# A Minibinder on the Strands of a Bacillaceae PH Domain

The surface covered by this binder belongs to a PH domain-containing protein from Bacillaceae and is built mainly from β-strands. It displays aromatic and aliphatic side chains alongside histidines, serines and charged groups. An 85-residue helical minibinder lies across it.

Target sequence: MLISHPYIKVNRKIMNNEQHLIEIEENLVLYKDKVISASDYFHLQDVLDMSFKSISGDSGFLYLHTNRGVFSFHTKTNPVEFIHFYHHLKEKR

Starting binder sequence: SIEERVIRYFNELLQAENEEDYEIIVDEMSEEEAELVLKLIEEEPSEEPRDPAAQRAFRRMLQELKKFLERFLARRRGEDDDESQ

Folding the sequences together gives this model.
Amino acid sequence: MLISHPYIKVNRKIMNNEQHLIEIEENLVLYKDKVISASDYFHLQDVLDMSFKSISGDSGFLYLHTNRGVFSFHTKTNPVEFIHFYHHLKEKR
Amino acid sequence: SIEERVIRYFNELLQAENEEDYEIIVDEMSEEEAELVLKLIEEEPSEEPRDPAAQRAFRRMLQELKKFLERFLARRRGEDDDESQ
């Protein structure tokens, strides 16, 4: 594990025709060869880029641009160091 | 707060995989909340992906979400207009 960054995962479930909303803090984790979220596994070669949309202060959305599409992660703190490590890994390859 | 709900709706819409999920999310949204989500989409951050193909795909995704929300708002406003007349 090189670096991790927390994000908010929202789970919406329907039980007895009622909606239930659960927000859970999970981690996006960068390894030398992969990126792992709570729900997904990405080979690093399949992650084409990363970017950040700032919403308020340090919070916003981290985007993984992949060969499977764009995956978004709501972050409460600026993931600038996480993205920095990712770019360094991609440059060495 | 309304800001927190708007951010959550945006987060959920970005995660949605099909039109049925989109409809479930927007059914909870007020017209004001939907307009605020549209503002979030339109207020793009300066940091975009560096790869040109990724940049195009990202912009397409945001435009499709924007179009979906605009159609949703138009339907609600059309229904309200009909009731007002």

At the outset, the binder's first helix sets Ile7, Phe10 and Asn11 against target Phe61, while binder Glu12 and Glu28 form salt bridges with target Arg12. A binder loop follows target Asp49, and the fourth helix rests on target Tyr63, His65 and Val70.

All structures here are computed, so every binding effect is a prediction rather than a measurement. Each step makes replacements in the binder and is compared with the baseline, the best design so far.

## Step 1: p.Glu47Ala

Introduced into the binder, p.Glu47Ala gives a predicted affinity that is greatly improved. The loop glutamate only grazes target Ser51 and Phe52, whereas alanine makes a backbone hydrogen bond to target Ser51 and rests against target Tyr63. A small, uncharged side chain probably lets the loop settle closer to the strand. This design becomes the baseline.

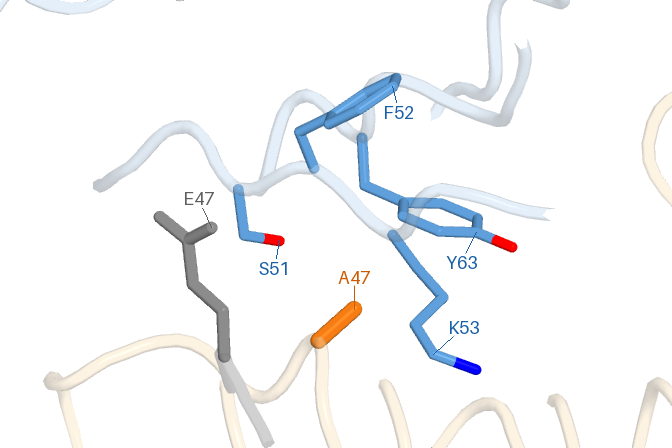
The p.Glu47Ala site, with the old side chain in gray, the new one in orange, and target Ser51, Phe52, Lys53 and Tyr63 in blue. Dashes in these pictures mark polar contacts in a single prediction; the description keeps to bonds found in a majority of the models.

## Step 2: p.Ile7Arg, p.Glu28Asp, p.Asp51Asn

In the model, these three replacements render the binder far less sticky toward the target. In helix 1, Ile7 nestles against target Ile55, Phe61 and His74; arginine loses the histidine and brings positive charge near target Lys53, and the binder shifts. Binder Asp28 preserves the salt bridge to target Arg12, and loop position 51 remains marginal, so suspicion falls on the arginine. The baseline stands.

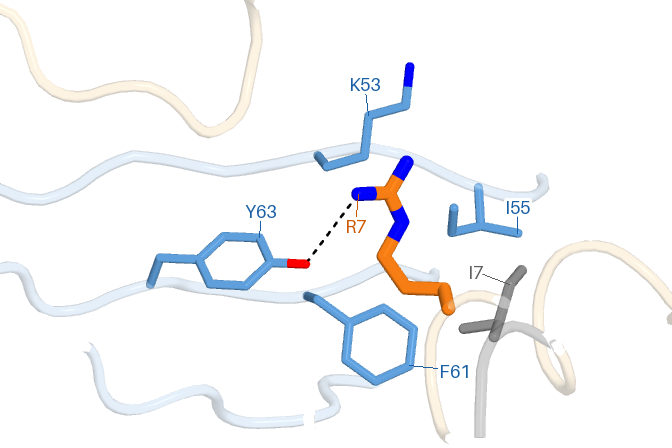
The p.Ile7Arg site beside target Lys53, Ile55, Phe61 and Tyr63.

## Step 3: p.Ile7Arg, p.Arg8Ala, p.Leu40Ile

Once these replacements are in the sequence, affinity is expected to be much lower. They alter binder Ile7 again, along with Arg8, which leans on target Val10 and Leu21, and helix 3 residue Leu40, which meets target Ile55. The variant cannot be placed reliably on the target, so its new contacts are unknown. It is set aside.

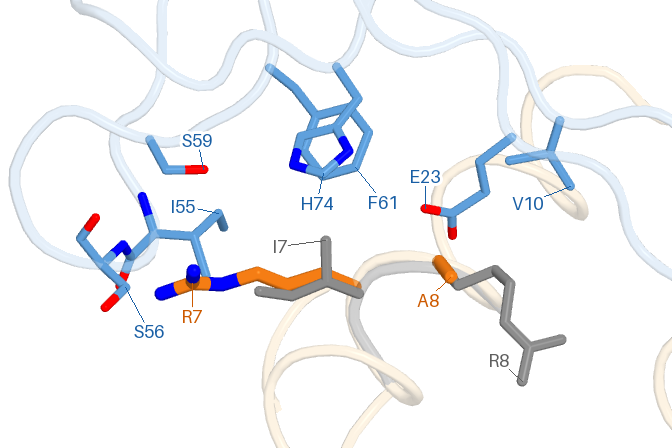
The p.Ile7Arg and p.Arg8Ala sites, overlaid on the baseline pose, with target Val10, Ile55, Phe61 and His74.

## Step 4: p.Ile7Arg

The prediction for p.Ile7Arg alone is that binding is sharply down. Arginine gains a hydrogen bond to target Tyr63 but again approaches target Lys53. The binder shifts, and its Phe10 leaves target Phe61. This replacement suffices for a large loss, plausibly because it puts a charge on a nonpolar patch beside another positive group. The baseline keeps Ile7.

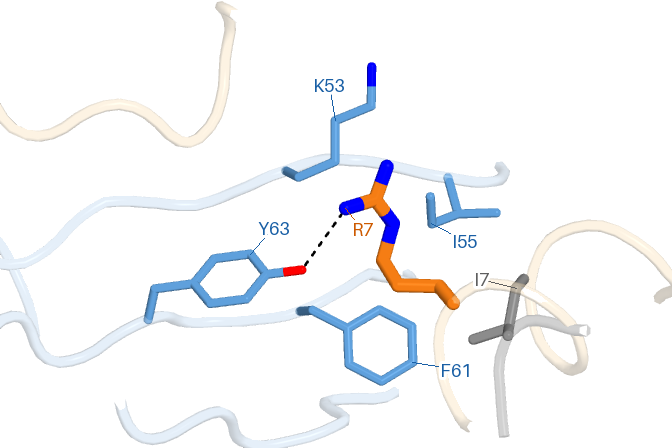
The p.Ile7Arg replacement among target Lys53, Ile55, Phe61 and Tyr63.

## Step 5: p.Ile24Ala, p.Glu44Lys, p.Phe58Tyr

Introduced together, these replacements give a computed affinity that is compromised. In helix 2, alanine gives up the contact of Ile24 with target Arg12. In helix 3, Glu44 touches target Lys53 and hydrogen-bonds to target Tyr63, while lysine does neither. In helix 4, Tyr58 keeps target His65 and Val70 but loses target Tyr63. The binder also moves, leaving no single clear cause, and nothing is retained.

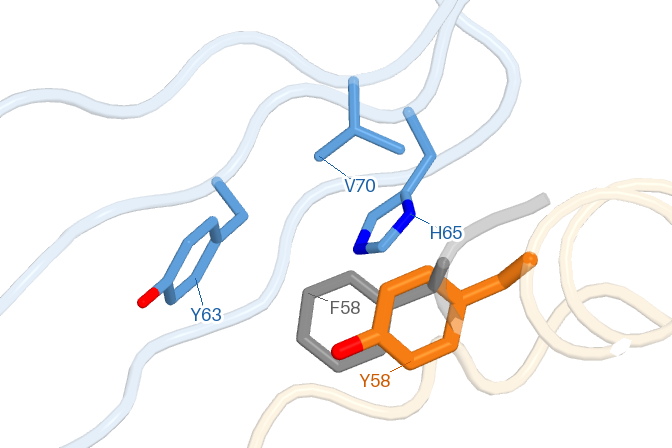
The p.Phe58Tyr site with target Tyr63, His65 and Val70.

## Step 6: p.Leu14Ala, p.Glu44Tyr, p.Ser46Thr, p.Phe58Asp

As modelled, this combination makes the binder much less sticky, and no dependable binding arrangement emerges. Binder Leu14 ordinarily covers target Phe61, Tyr63 and Ser72, and binder Phe58 also meets that tyrosine. Shortening one and charging the other probably strips away nonpolar packing, although the helix 3 changes at positions 44 and 46 may contribute. The baseline is unchanged.

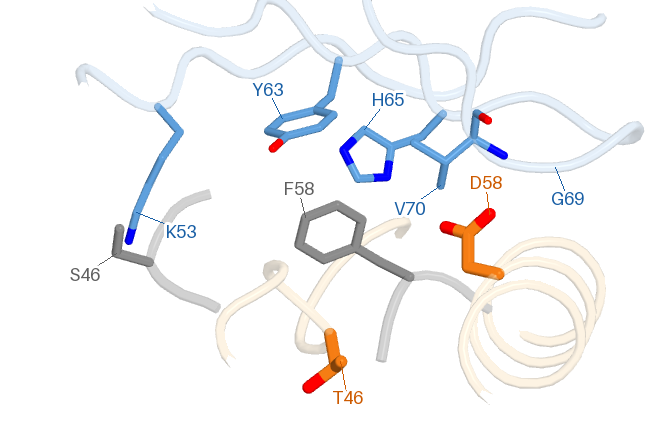
The p.Phe58Asp and p.Ser46Thr sites with target Lys53, Tyr63, His65 and Val70.

## Step 7: p.Leu14Ala, p.Gln15Asp, p.Arg50Asn

With these three in the sequence, predicted affinity is far lower. Binder Leu14 is shortened again, while its neighbour Gln15 has only glancing contacts to lose. Loop residue Arg50 has more at stake: a backbone hydrogen bond and salt bridge to target Asp49, and a hydrogen bond to target His87. Neutral asparagine cannot form that bridge, but the variant's placement is too uncertain to assign contacts. It is dropped.

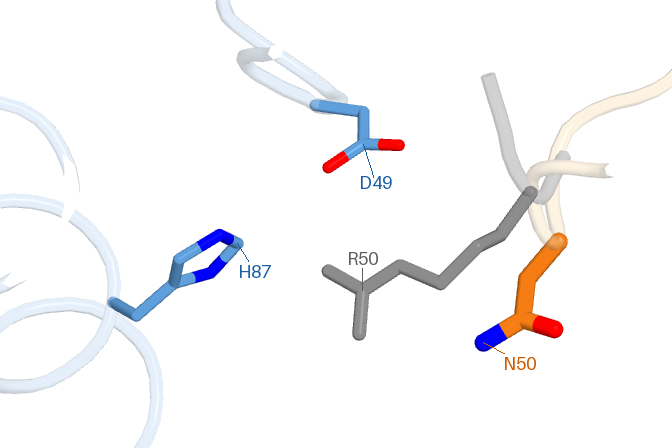
The p.Arg50Asn site with target Asp49 and His87.

## Step 8: p.Ala53Gln

For p.Ala53Gln, the forecast is that binding is about flat. This helix 4 alanine has no lasting contact with the target, and glutamine merely brushes target Asn67. The position seems peripheral enough to accept either side chain. The baseline keeps alanine.

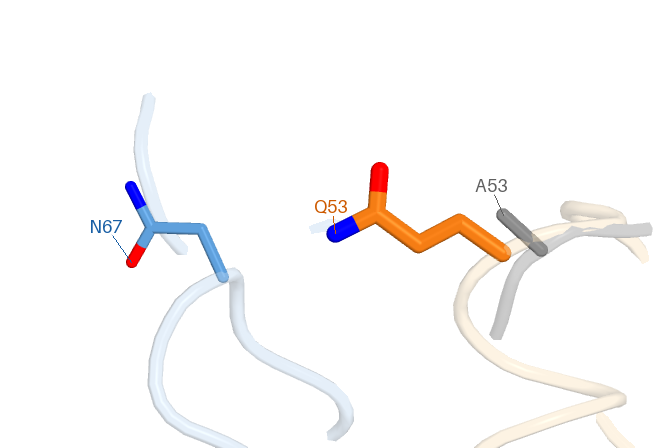
The p.Ala53Gln site near target Asn67.

## Step 9: p.Glu12Asp, p.Gln15Glu, p.Ala47Lys, p.Glu48Gln

Brought into the binder, these replacements give a reduced predicted affinity. The shorter Asp12 loses packing with target Val10 and the salt bridge to target Arg12. Binder Lys47 surrenders the contacts with target Ser51 and Tyr63, and binder Gln48 holds nothing steadily. In the shifted complex, binder Glu15 hydrogen-bonds to target Ser72 and meets target Phe71, apparently without offsetting the losses. The baseline stays.

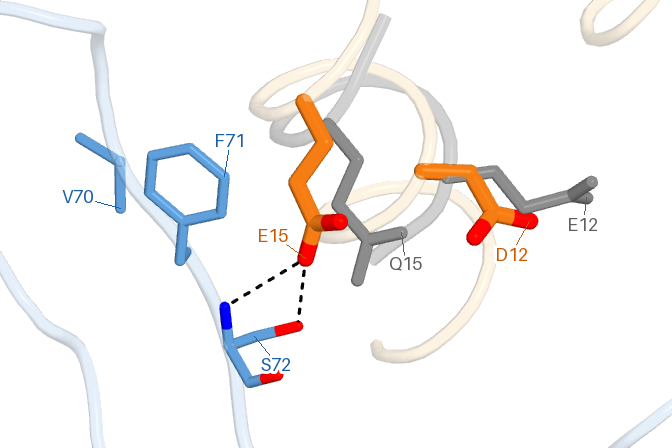
The p.Gln15Glu and p.Glu12Asp sites with target Val70, Phe71 and Ser72.

## Step 10: p.Phe10Pro, p.Glu12Phe, p.Leu40Phe, p.Arg50Met

By computation, this set leaves the binder far less sticky, with no trustworthy position on the target. Proline removes a ring that meets target Phe61 and may distort helix 1, since it lacks a backbone hydrogen-bond donor. The binder also loses the charges that pair with target Arg12 and Asp49, and gains bulk where Leu40 meets target Ile55. Any of these could matter, and none is kept.

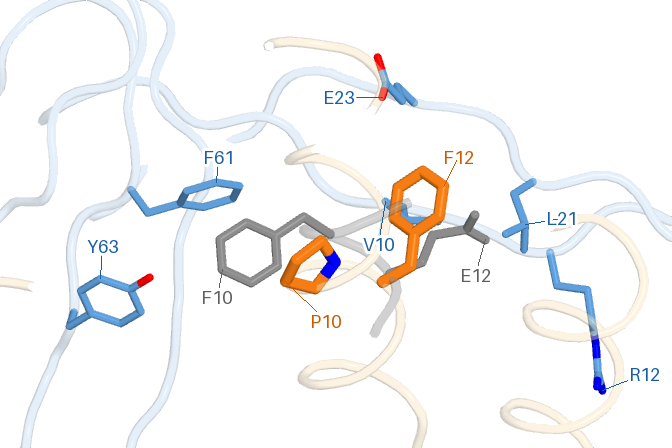
The p.Glu12Phe and p.Phe10Pro sites with target Val10, Arg12, Phe61 and Tyr63.

## Step 11: p.Asn11Phe, p.Ile24Val, p.Glu44Arg, p.Arg50Glu

Once these four are present, affinity is predicted to be much lower. No reliable complex results, so only the old contacts offer clues. The charge reversals could set binder Arg44 against target Lys53 and binder Glu50 against target Asp49. Phenylalanine may also crowd the spot where binder Asn11 hydrogen-bonds to the backbone of target Ile8. The baseline holds.

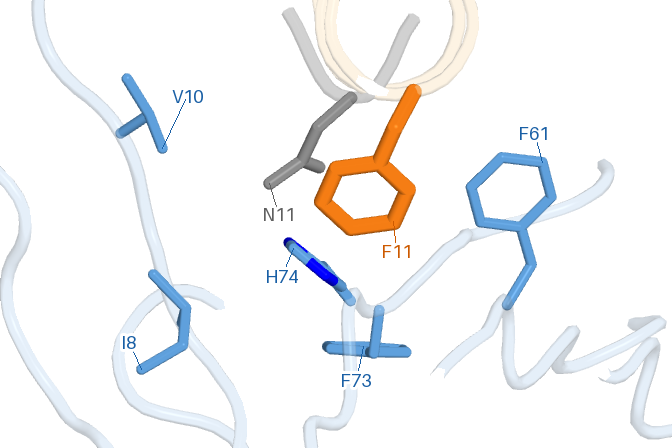
The p.Asn11Phe site with target Ile8, Val10, Phe61, Phe73 and His74.

## Step 12: p.Asn11Leu, p.Leu14Met, p.Glu35Lys, p.Pro49Val

The call for this group is that predicted binding is up. Binder Leu11 forgoes the hydrogen bond to target Ile8 but lies against target Phe61 and Ser72. Binder Met14 keeps only target Tyr63 among leucine's partners. Loop residue Val49 meets target Asp49 and His65 as proline does, and binder position 35 stays out of contact.

Elsewhere, binder Phe10 reaches target Tyr63 and binder Leu40 reaches target Phe61, though binder Ala47 loses its backbone hydrogen bond. Better nonpolar coverage of the two rings may explain the gain, but no replacement is isolated. All four enter the baseline.

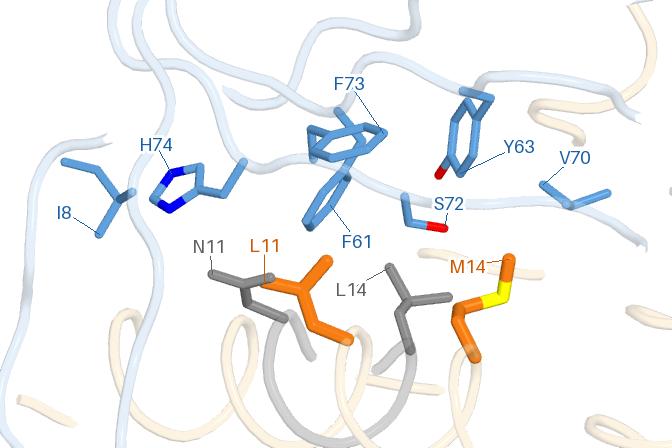
The p.Asn11Leu and p.Leu14Met sites with target Ile8, Phe61, Tyr63 and Ser72.

## Step 13: p.Glu4Ser

Introduced into helix 1, p.Glu4Ser gives a modelled affinity that is compromised. Binder Glu4 sits near the like charge of target Glu23, and serine makes no persistent contact. Removing that repulsion would ordinarily help, and packing elsewhere is both gained and lost, so the contacts do not explain the result. Glutamate stays.

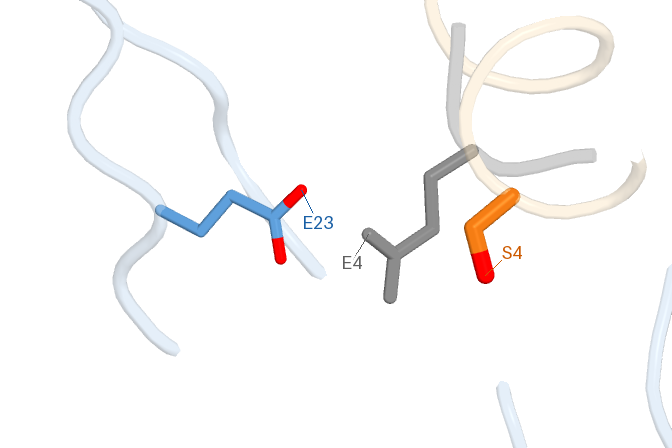
The p.Glu4Ser site near target Glu23.

## Step 14: p.Met14Phe

In the model, p.Met14Phe renders the binder less sticky toward the target. The ring keeps methionine's contact with target Tyr63 and adds target Val70 and Ser72. Touching more residues need not mean fitting better, and a rigid ring may suit this spot less than an aliphatic chain. The baseline retains methionine.

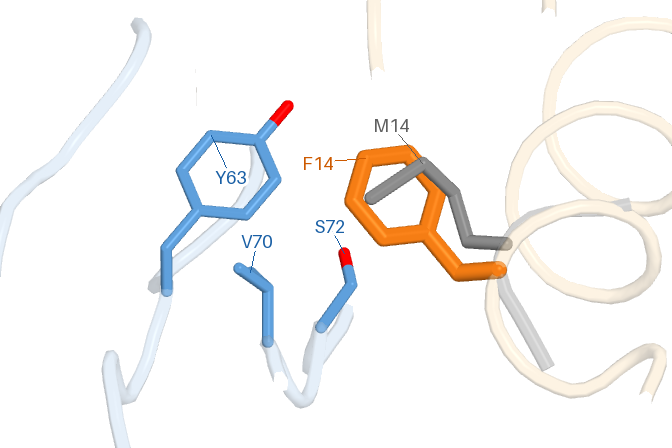
The p.Met14Phe site with target Tyr63, Val70 and Ser72.

## Step 15: p.Glu44Ala

Once p.Glu44Ala is in the sequence, expected affinity is essentially unchanged. In this baseline Glu44 has no stable target contact, and alanine only skims target Tyr63. Neighbouring binder residues exchange contacts with target Lys53 and Tyr63, perhaps with little net effect. The replacement is not carried forward.

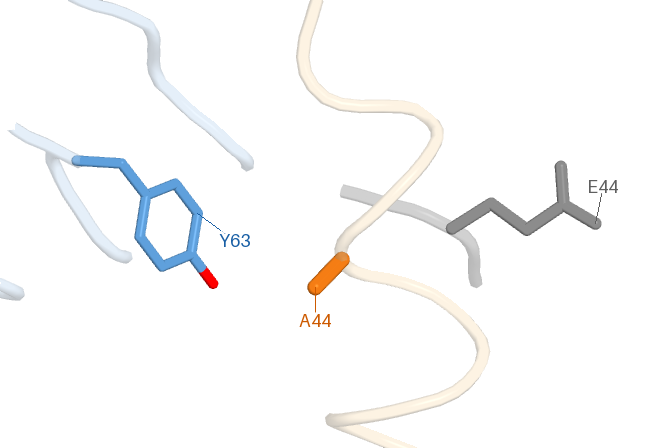
The p.Glu44Ala site beside target Tyr63.

## Step 16: p.Arg8Ala, p.Pro45Glu, p.Ala53Gln

For these three replacements, the prediction is that binding is up. Binder Arg8 touches target Leu21 but lies near the positive target Arg12; alanine instead packs against that arginine. Binder Tyr9 joins it there, and binder Arg5 reaches target Gln19 and Leu21. Binder Glu45 loses proline's contacts with target Lys53 and Tyr63, while binder Gln53 stays clear.

Relief of repulsion is a plausible cause, though p.Arg8Ala is never tested alone. Its showing in step 3 is consistent with this, since the accompanying p.Ile7Arg is damaging by itself. All three replacements are kept.

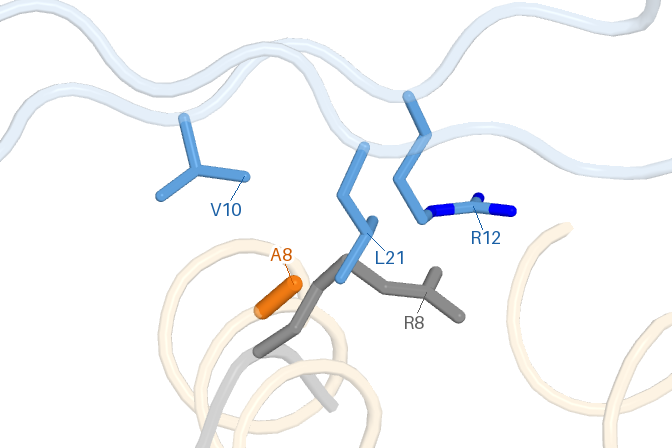
The p.Arg8Ala site with target Val10, Arg12 and Leu21.

## The resulting design

The best design is that of step 16, carrying p.Arg8Ala, p.Asn11Leu, p.Leu14Met, p.Glu35Lys, p.Pro45Glu, p.Glu47Ala, p.Pro49Val and p.Ala53Gln. It is predicted to bind far better than the starting design, with a confidently modelled interface.

Final binder sequence: SIEERVIAYFLELMQAENEEDYEIIVDEMSEEEAKLVLKLIEEEESAEVRDPQAQRAFRRMLQELKKFLERFLARRRGEDDDESQ

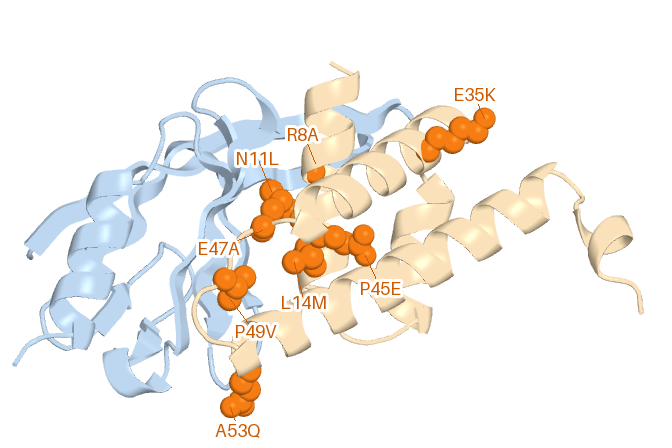
The whole final complex, with the target in pale blue, the binder in pale orange and the replaced side chains as orange spheres.

## What this target wants from a binder

The predictions favor nonpolar coverage of target Phe61, Tyr63 and Val70, supplied by binder Ile7, Phe10, Leu11, Met14, Leu40, Phe58 and Met61. Moderate size appears preferable at binder positions 11 and 14, although only methionine versus phenylalanine at 14 is compared in isolation.

Around that patch, they favor complementary charge. Binder Glu12 and Glu28 pair with target Arg12, with a small neutral residue at binder position 8. The loop does best with alanine at 47, the clearest single gain, and its backbone at 50 and 51 hydrogen-bonds to target Asp49. In the final model, binder Arg50 also engages target His87 and Glu91. Binder positions 44 and 53 tolerate alanine and glutamine, respectively.

The predictions disfavor arginine at binder position 7, phenylalanine at 14 and, for unclear reasons, serine at 4. Combined replacements also suggest avoiding proline at 10, alanine at 14, aspartate at 58, and the loss of the binder's salt bridges at 12 and 50.